User: How can an antibody grip a mostly helical surface where tryptophans and leucines lie among charged side chains? The target is the ATP-cone domain of ribonucleoside-diphosphate reductase subunit alpha from Synechocystis sp.

Target: IQVIRRDGSSTPLNIGKIRAVVDWACLGLEVNSIALEAGLTTRLREGISTREIQDNLISCALEMCSPNEPDWRYVAGRLHVWSLWKDTLV

Starting Fv: VH: QVQLVQSGAEVKKPGASVKVSCKASGYIFDLFFIHWVRQAPGQGLEWMGRILPGNGNTKYAPRLQDRVTMTRDTSTSTVYMELSSLRSEDTAVYYCARLTRSPDPKGDSEAYWGQGTTVTVSS VL: DVVMTQSPLSLPVTLGQPASISCKSSQSLLSSSGPNFLNWFQQRPGQSPRRLIYKANDRVSGVPDRFSGSGSGTDFTLKISRVEAEDVGVYYCMQDLHLPFTFGQGTRLEIK

Folding the sequences together gives this model.
């Protein structure tokens, strides 16, 4: 799968970078990071942008938030802060 | 910019309790752990525990878990560390710290430490 | 508890020369996702600690490139390629994979 970066360039999907972001966002929280990675995987497509991947991660985390797993809201918040950080450091 | 500001120095007698505050600013307080680390005079660093301010969940070092309590007040963006049954060995500088790491080098990878609070326990 | 053992504990160095500090952990710090959860902190006299390195080899933004970290599993090294006067202080390794988090004893770096 080719991914379109913020500068418009194309690069192959790097699952290792995705796993690093997911693990970071879930660190220390009572959630299963594998569930978030799996949720993103169902939303990948050829030519997906890095911004869409970030937005999909946030959406996946929010969809998993429930009374039984409330920590997903902190996962979503961390992912949102990280997305804003990437926007401001271009 | 991230800033952690701690309450002032304390002098206590053995058997008393001390409560140190740490006010956070410059980031979303609820999302990231605040850690407490102490340093006895001339000694190294000892991790005491951490709290997630958003939900109040804590983890304490087993050596201290019977005497330490960490709490927070989200309305003032402040965490508290209370150590009870003080002994002379608890004389130390107490630091709060945000030790969050970014998943990549461009993110916020810096550790932010409070200025330290000196607690002296003397008979 | 994971024991973090630093060597040497005292490191006198001539200005401009390289310095190397070892940190060994009693358990592997390699996480299931790949990174090693090993940090290096610098504490200058009279100051709060400052992080130099995280994930064993990632330099914090703003830390001079003369500082580098390496190692994996249980054996880690902090190197300073050319020691400067401002590098005087105590250096700590810290693991943040296994609770409780633990620090090494510290290595005091001094200009001789």

Expert: It has to cover the nonpolar groups while leaving the charges with partners or water. All structures and binding changes discussed here are computed predictions, not observations. Numbering is sequential along each chain.

User: What does VH G54Y do to the starting design?

Expert: Gly54, in CDR-H2, makes a backbone hydrogen bond to target Tyr74. The variant ranks far worse. No reliable pose emerges, so a clash from the ring is only a guess.

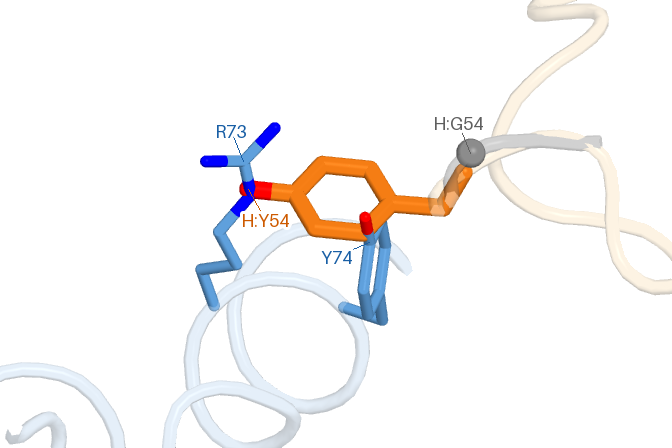
VH G54Y overlaid on the earlier pose, with the old residue gray, the new orange, and target Arg73 and Tyr74 blue. The close-ups each come from a single predicted structure, whose polar contacts are dashed; the text counts only contacts that most of the models share.

User: And VH N57L?

Expert: Asn57, in the same loop, grazes target Glu30. Leucine ranks much worse. Its placement is uncertain, but a hydrocarbon may suit this acidic neighborhood poorly.

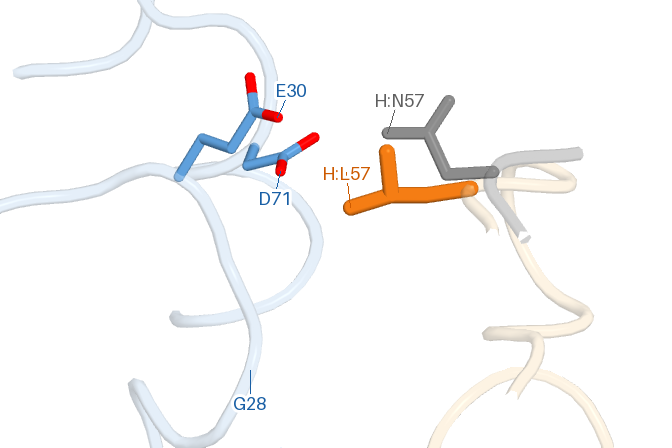
VH N57L with target Gly28, Glu30 and Asp71.

User: What about VH N57K with VH G107F?

Expert: Asn57 only brushes target Glu30, as Gly107 in CDR-H3 does target Trp85 and Leu89. The pair ranks better and becomes the current lead. Lys57 forms a salt bridge with Glu30, while Phe107 lies against target Trp85, Lys86 and Leu89. Charge pairing, nonpolar burial or both could be responsible.

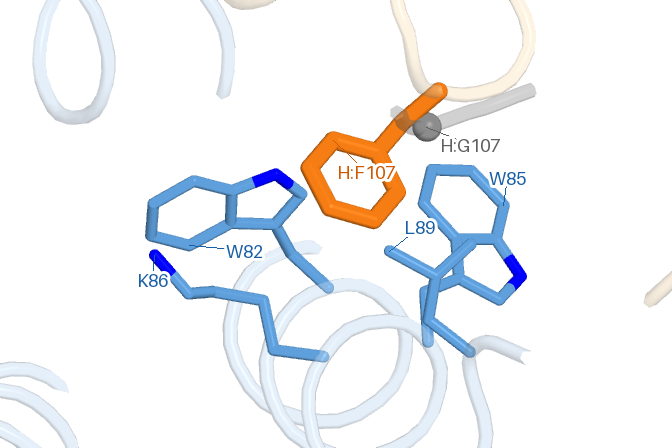
VH G107F with target Trp82, Trp85, Lys86 and Leu89.

User: How do VH T100L and P103W fare on that lead?

Expert: Both original CDR-H3 residues touch target Trp24, and Pro103 also meets Ala20, Val21 and Trp82. This variant ranks far worse. The replacements keep those partners and Trp103 adds target Lys17, but VH Phe32 loses Trp24. The extra bulk may disturb neighboring packing.

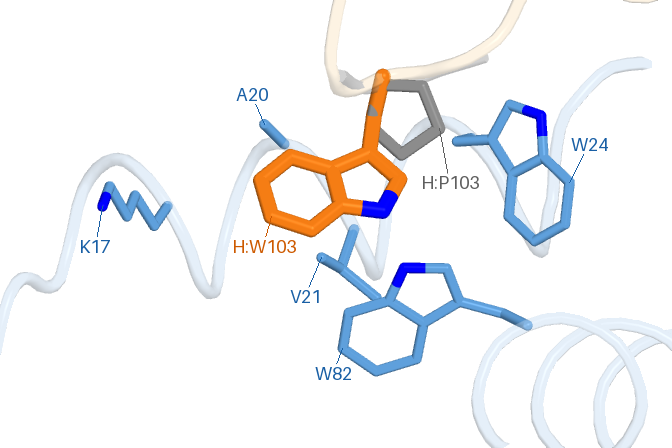
VH P103W with target Lys17, Ala20, Val21, Trp24 and Trp82.

User: And VH R101Y?

Expert: Arg101, in CDR-H3, has a backbone hydrogen bond to target Trp24. Tyrosine ranks better and joins the current lead. The same bond persists, so the contacts do not explain the gain.

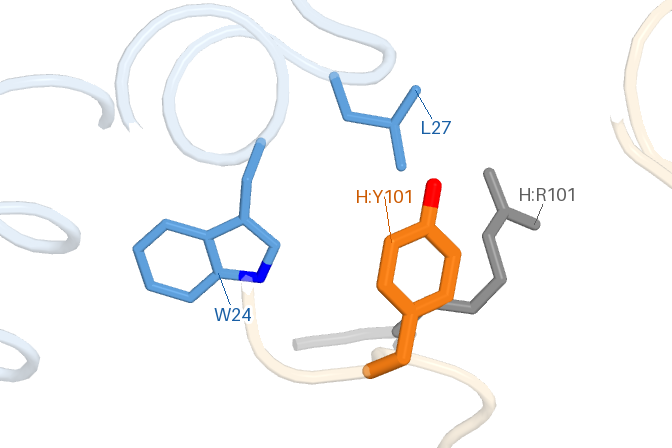
VH R101Y with target Trp24 and Leu27.

User: What does VH G54Y do in this background?

Expert: Gly54 still bonds to target Tyr74. Tyrosine again ranks far worse, with no dependable pose, so the intervening mutations do not appear to accommodate it.

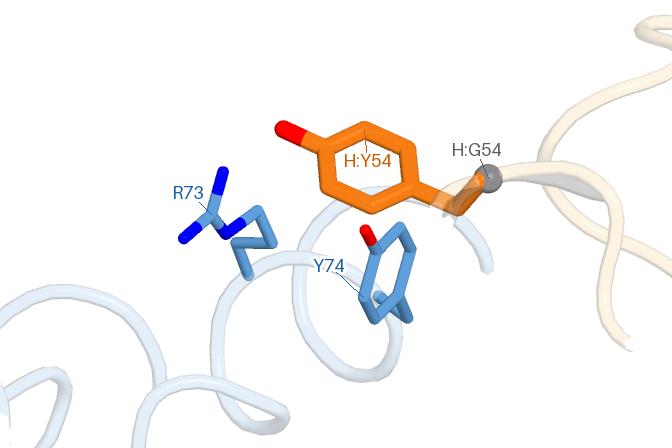
VH G54Y overlaid on the earlier pose, with target Arg73 and Tyr74.

User: And VH G54L?

Expert: Replacing that glycine beside target Tyr74 with leucine also ranks far worse. The geometry is unresolved, but the trouble seems to extend beyond aromatic rings.

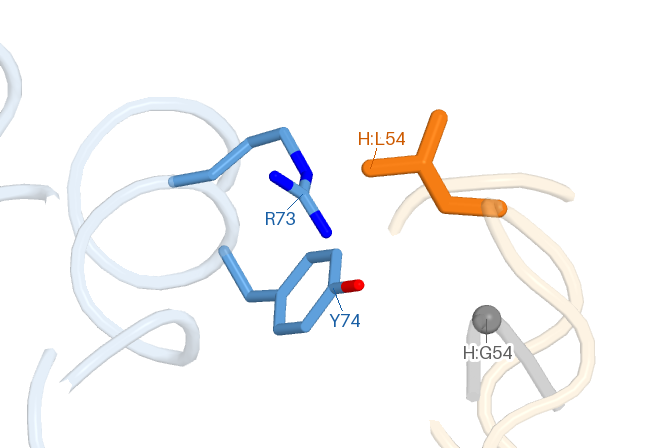
VH G54L with target Arg73 and Tyr74.

User: What happens with VH F32S?

Expert: Phe32, in CDR-H1, rests against target Trp24 and Arg78. The ranking is much worse. Serine holds no steady target contact, and VH Asp104 loses target Trp82. The ring probably fills space that a small polar group cannot.

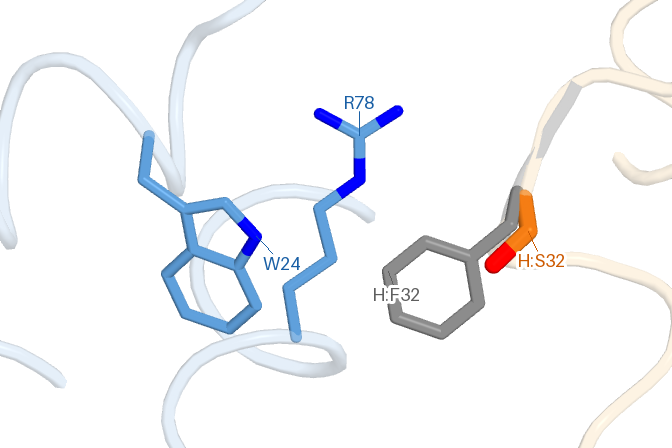
VH F32S with target Trp24 and Arg78.

User: What about VL S33R?

Expert: Ser33, in CDR-L1, hydrogen-bonds to target Asp23. This variant ranks better and is now the current lead. Arginine lies along target Arg19 and Asp23 and forms salt bridges with Asp23 and Glu37. Reaching both acids plausibly outweighs repulsion from Arg19.

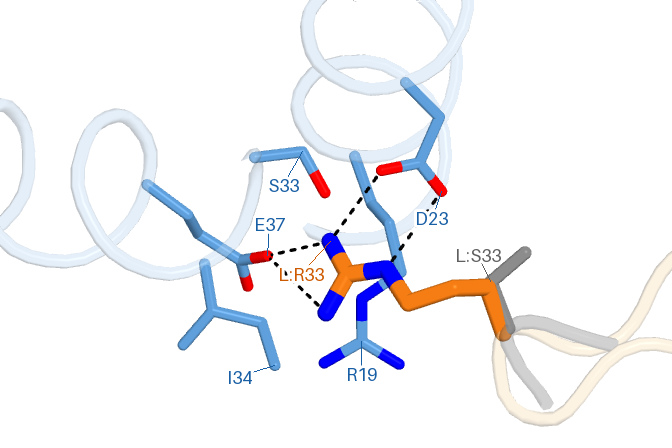
VL S33R with target Arg19, Asp23 and Glu37.

User: And VH F33N with VL R33K?

Expert: VH Phe33 covers target Gly28, while VL Arg33 bridges the two acids. Together the mutations rank worse. Asn33 hydrogen-bonds to the Gly28 backbone. Lys33 keeps Asp23 and meets target Ser33 and Ile34, but loses Glu37. VH Leu52 gains target Leu29, and VH Lys59 pairs with target Glu30. These additions apparently fail to repay the lost ring, the lost bridge or both.

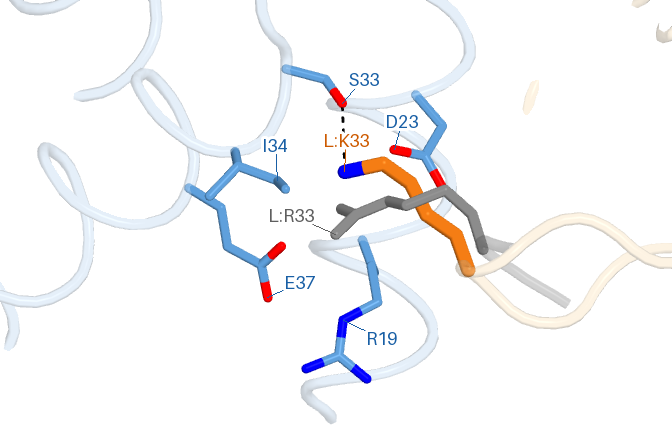
VL R33K with target Asp23, Ser33, Ile34 and Glu37.

User: How does VH G54M compare?

Expert: It gives the glycine bonded to target Tyr74 a flexible side chain, and ranks far worse. Methionine settles against Tyr74, but VH Leu31 loses that ring, and VH Asn55 loses its hydrogen bonds to target Asp71 and Tyr74. It seems to displace its neighbors.

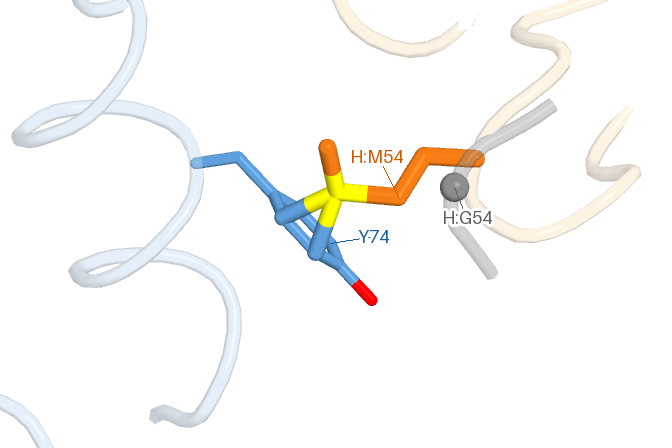
VH G54M with target Tyr74.

User: And VH G54Q with VL R33V?

Expert: Gly54 bonds to target Tyr74, and Arg33 pairs with target Asp23 and Glu37. The combination ranks far worse and cannot be placed reliably. Crowding and lost charge could each contribute.

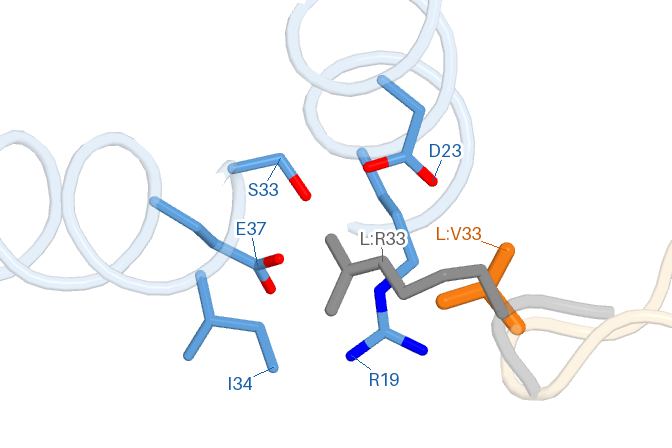
VL R33V overlaid on the earlier pose, with target Arg19, Asp23 and Glu37.

User: What about VH G54F?

Expert: With phenylalanine replacing the glycine next to target Tyr74, the design ranks much worse. There is no trustworthy pose, though limited room would again fit.

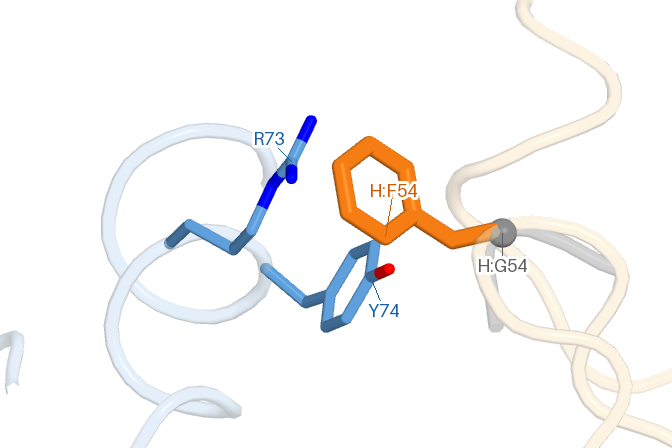
VH G54F overlaid on the earlier pose, with target Arg73 and Tyr74.

User: And VL R33Y?

Expert: Arg33 touches target Arg19 and bridges Asp23 and Glu37. Tyrosine ranks far worse. It leans on Asp23 but forms neither salt bridge, suggesting that positive charge matters more here than bulk.

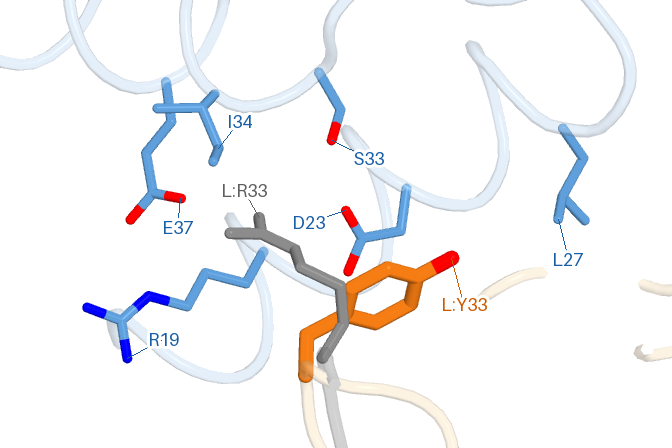
VL R33Y with target Arg19, Asp23 and Glu37.

User: What if VH G54F comes with VH D104V?

Expert: Gly54 bonds to target Tyr74, and Asp104 in CDR-H3 sits against target Trp82. This pair ranks far worse, leaving the pose uncertain. G54F alone already does that, so little can be inferred about valine.

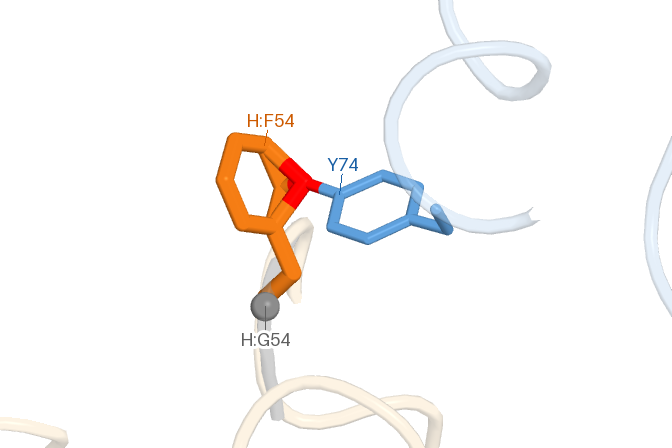
VH G54F with target Tyr74.

User: How about VH I28T and F33H?

Expert: In CDR-H1, Ile28 contacts target Val81 and Phe33 contacts target Gly28. The variant ranks about level with the current lead, which stays. Threonine only skims Val81, while histidine still covers Gly28. Both positions may be tolerant, although opposing effects could cancel.

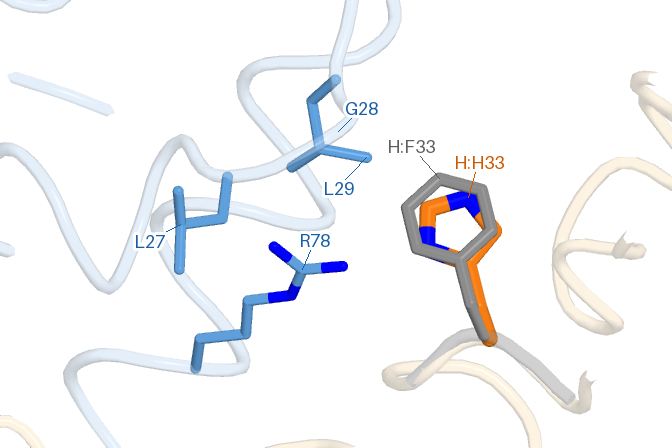
VH F33H with target Leu27, Gly28, Leu29 and Arg78.

User: And VH Y101L with VH P103I?

Expert: Tyr101 has the backbone bond to target Trp24, and Pro103 nestles against target Val21, Trp24 and Trp82. The result ranks far worse. Leu101 keeps the bond, but Ile103 loses Trp82 and VH Phe107 loses target Lys86. Proline may shape the loop, though its effect is not isolated.

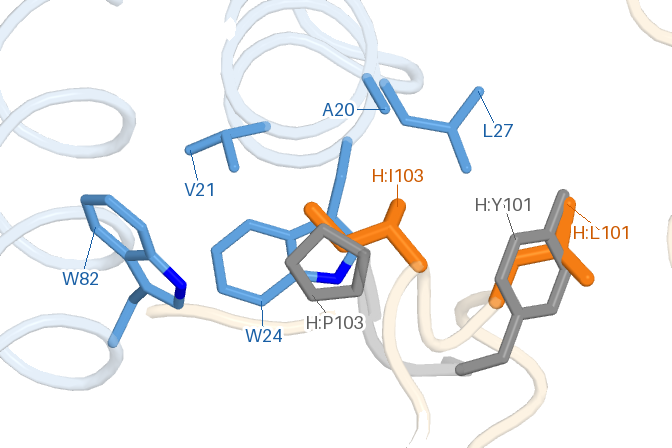
VH P103I and Y101L with target Val21, Trp24, Leu27 and Trp82.

User: What do VH F32Y and Y101I do?

Expert: Phe32 touches target Trp24 and Arg78, and Tyr101 bonds to Trp24. This variant ranks worse. Ile101 retains the backbone bond, but Tyr32 keeps only Arg78, and VH Phe107 loses target Lys86. Either the added hydroxyl or the branched isoleucine might shift the packing.

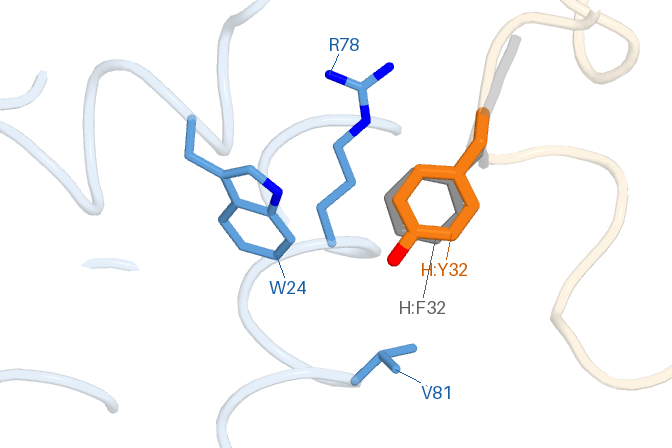
VH F32Y with target Trp24, Arg78 and Val81.

User: Which design ranks best overall?

Expert: The one carrying VH N57K, R101Y and G107F with VL S33R. It ranks far better than the start, and its interface is predicted with confidence.

Final Fv: VH: QVQLVQSGAEVKKPGASVKVSCKASGYIFDLFFIHWVRQAPGQGLEWMGRILPGNGKTKYAPRLQDRVTMTRDTSTSTVYMELSSLRSEDTAVYYCARLTYSPDPKFDSEAYWGQGTTVTVSS VL: DVVMTQSPLSLPVTLGQPASISCKSSQSLLSSRGPNFLNWFQQRPGQSPRRLIYKANDRVSGVPDRFSGSGSGTDFTLKISRVEAEDVGVYYCMQDLHLPFTFGQGTRLEIK

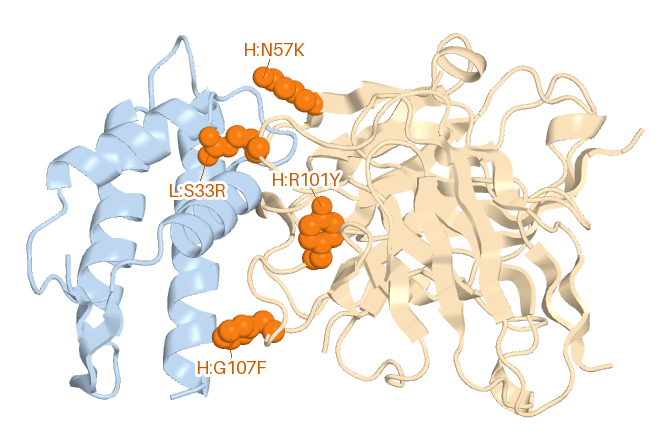
The final complex, with the target pale blue, the binder pale orange and side chains that differ from the start as orange spheres.

User: What does this target want from a binder?

Expert: The predictions favor nonpolar rings on its tryptophans: VH Phe32 against Trp24, compact VH Pro103 against Trp24 and Trp82, and VH Phe107 over Trp82, Trp85 and Leu89. Tyrosine is preferred to arginine at VH 101, for reasons the contacts leave open.

They also favor long, positive side chains facing the target's acids: VL Arg33 at Asp23 and Glu37, and VH Lys57 at Glu30 and Asp71. The evidence for Lys57 and Phe107 is joint.

Around target Tyr74, they favor keeping VH Gly54, with VH Leu31, Leu52 and Asn55 supplying the packing. VH 28 and 33 appear to allow some variation. The changes to avoid are bulk at VH 54, a small polar residue at VH 32, loss of charge at VL 33 and probably larger residues at VH 103. A new contact is a poor trade when it displaces those of its neighbors.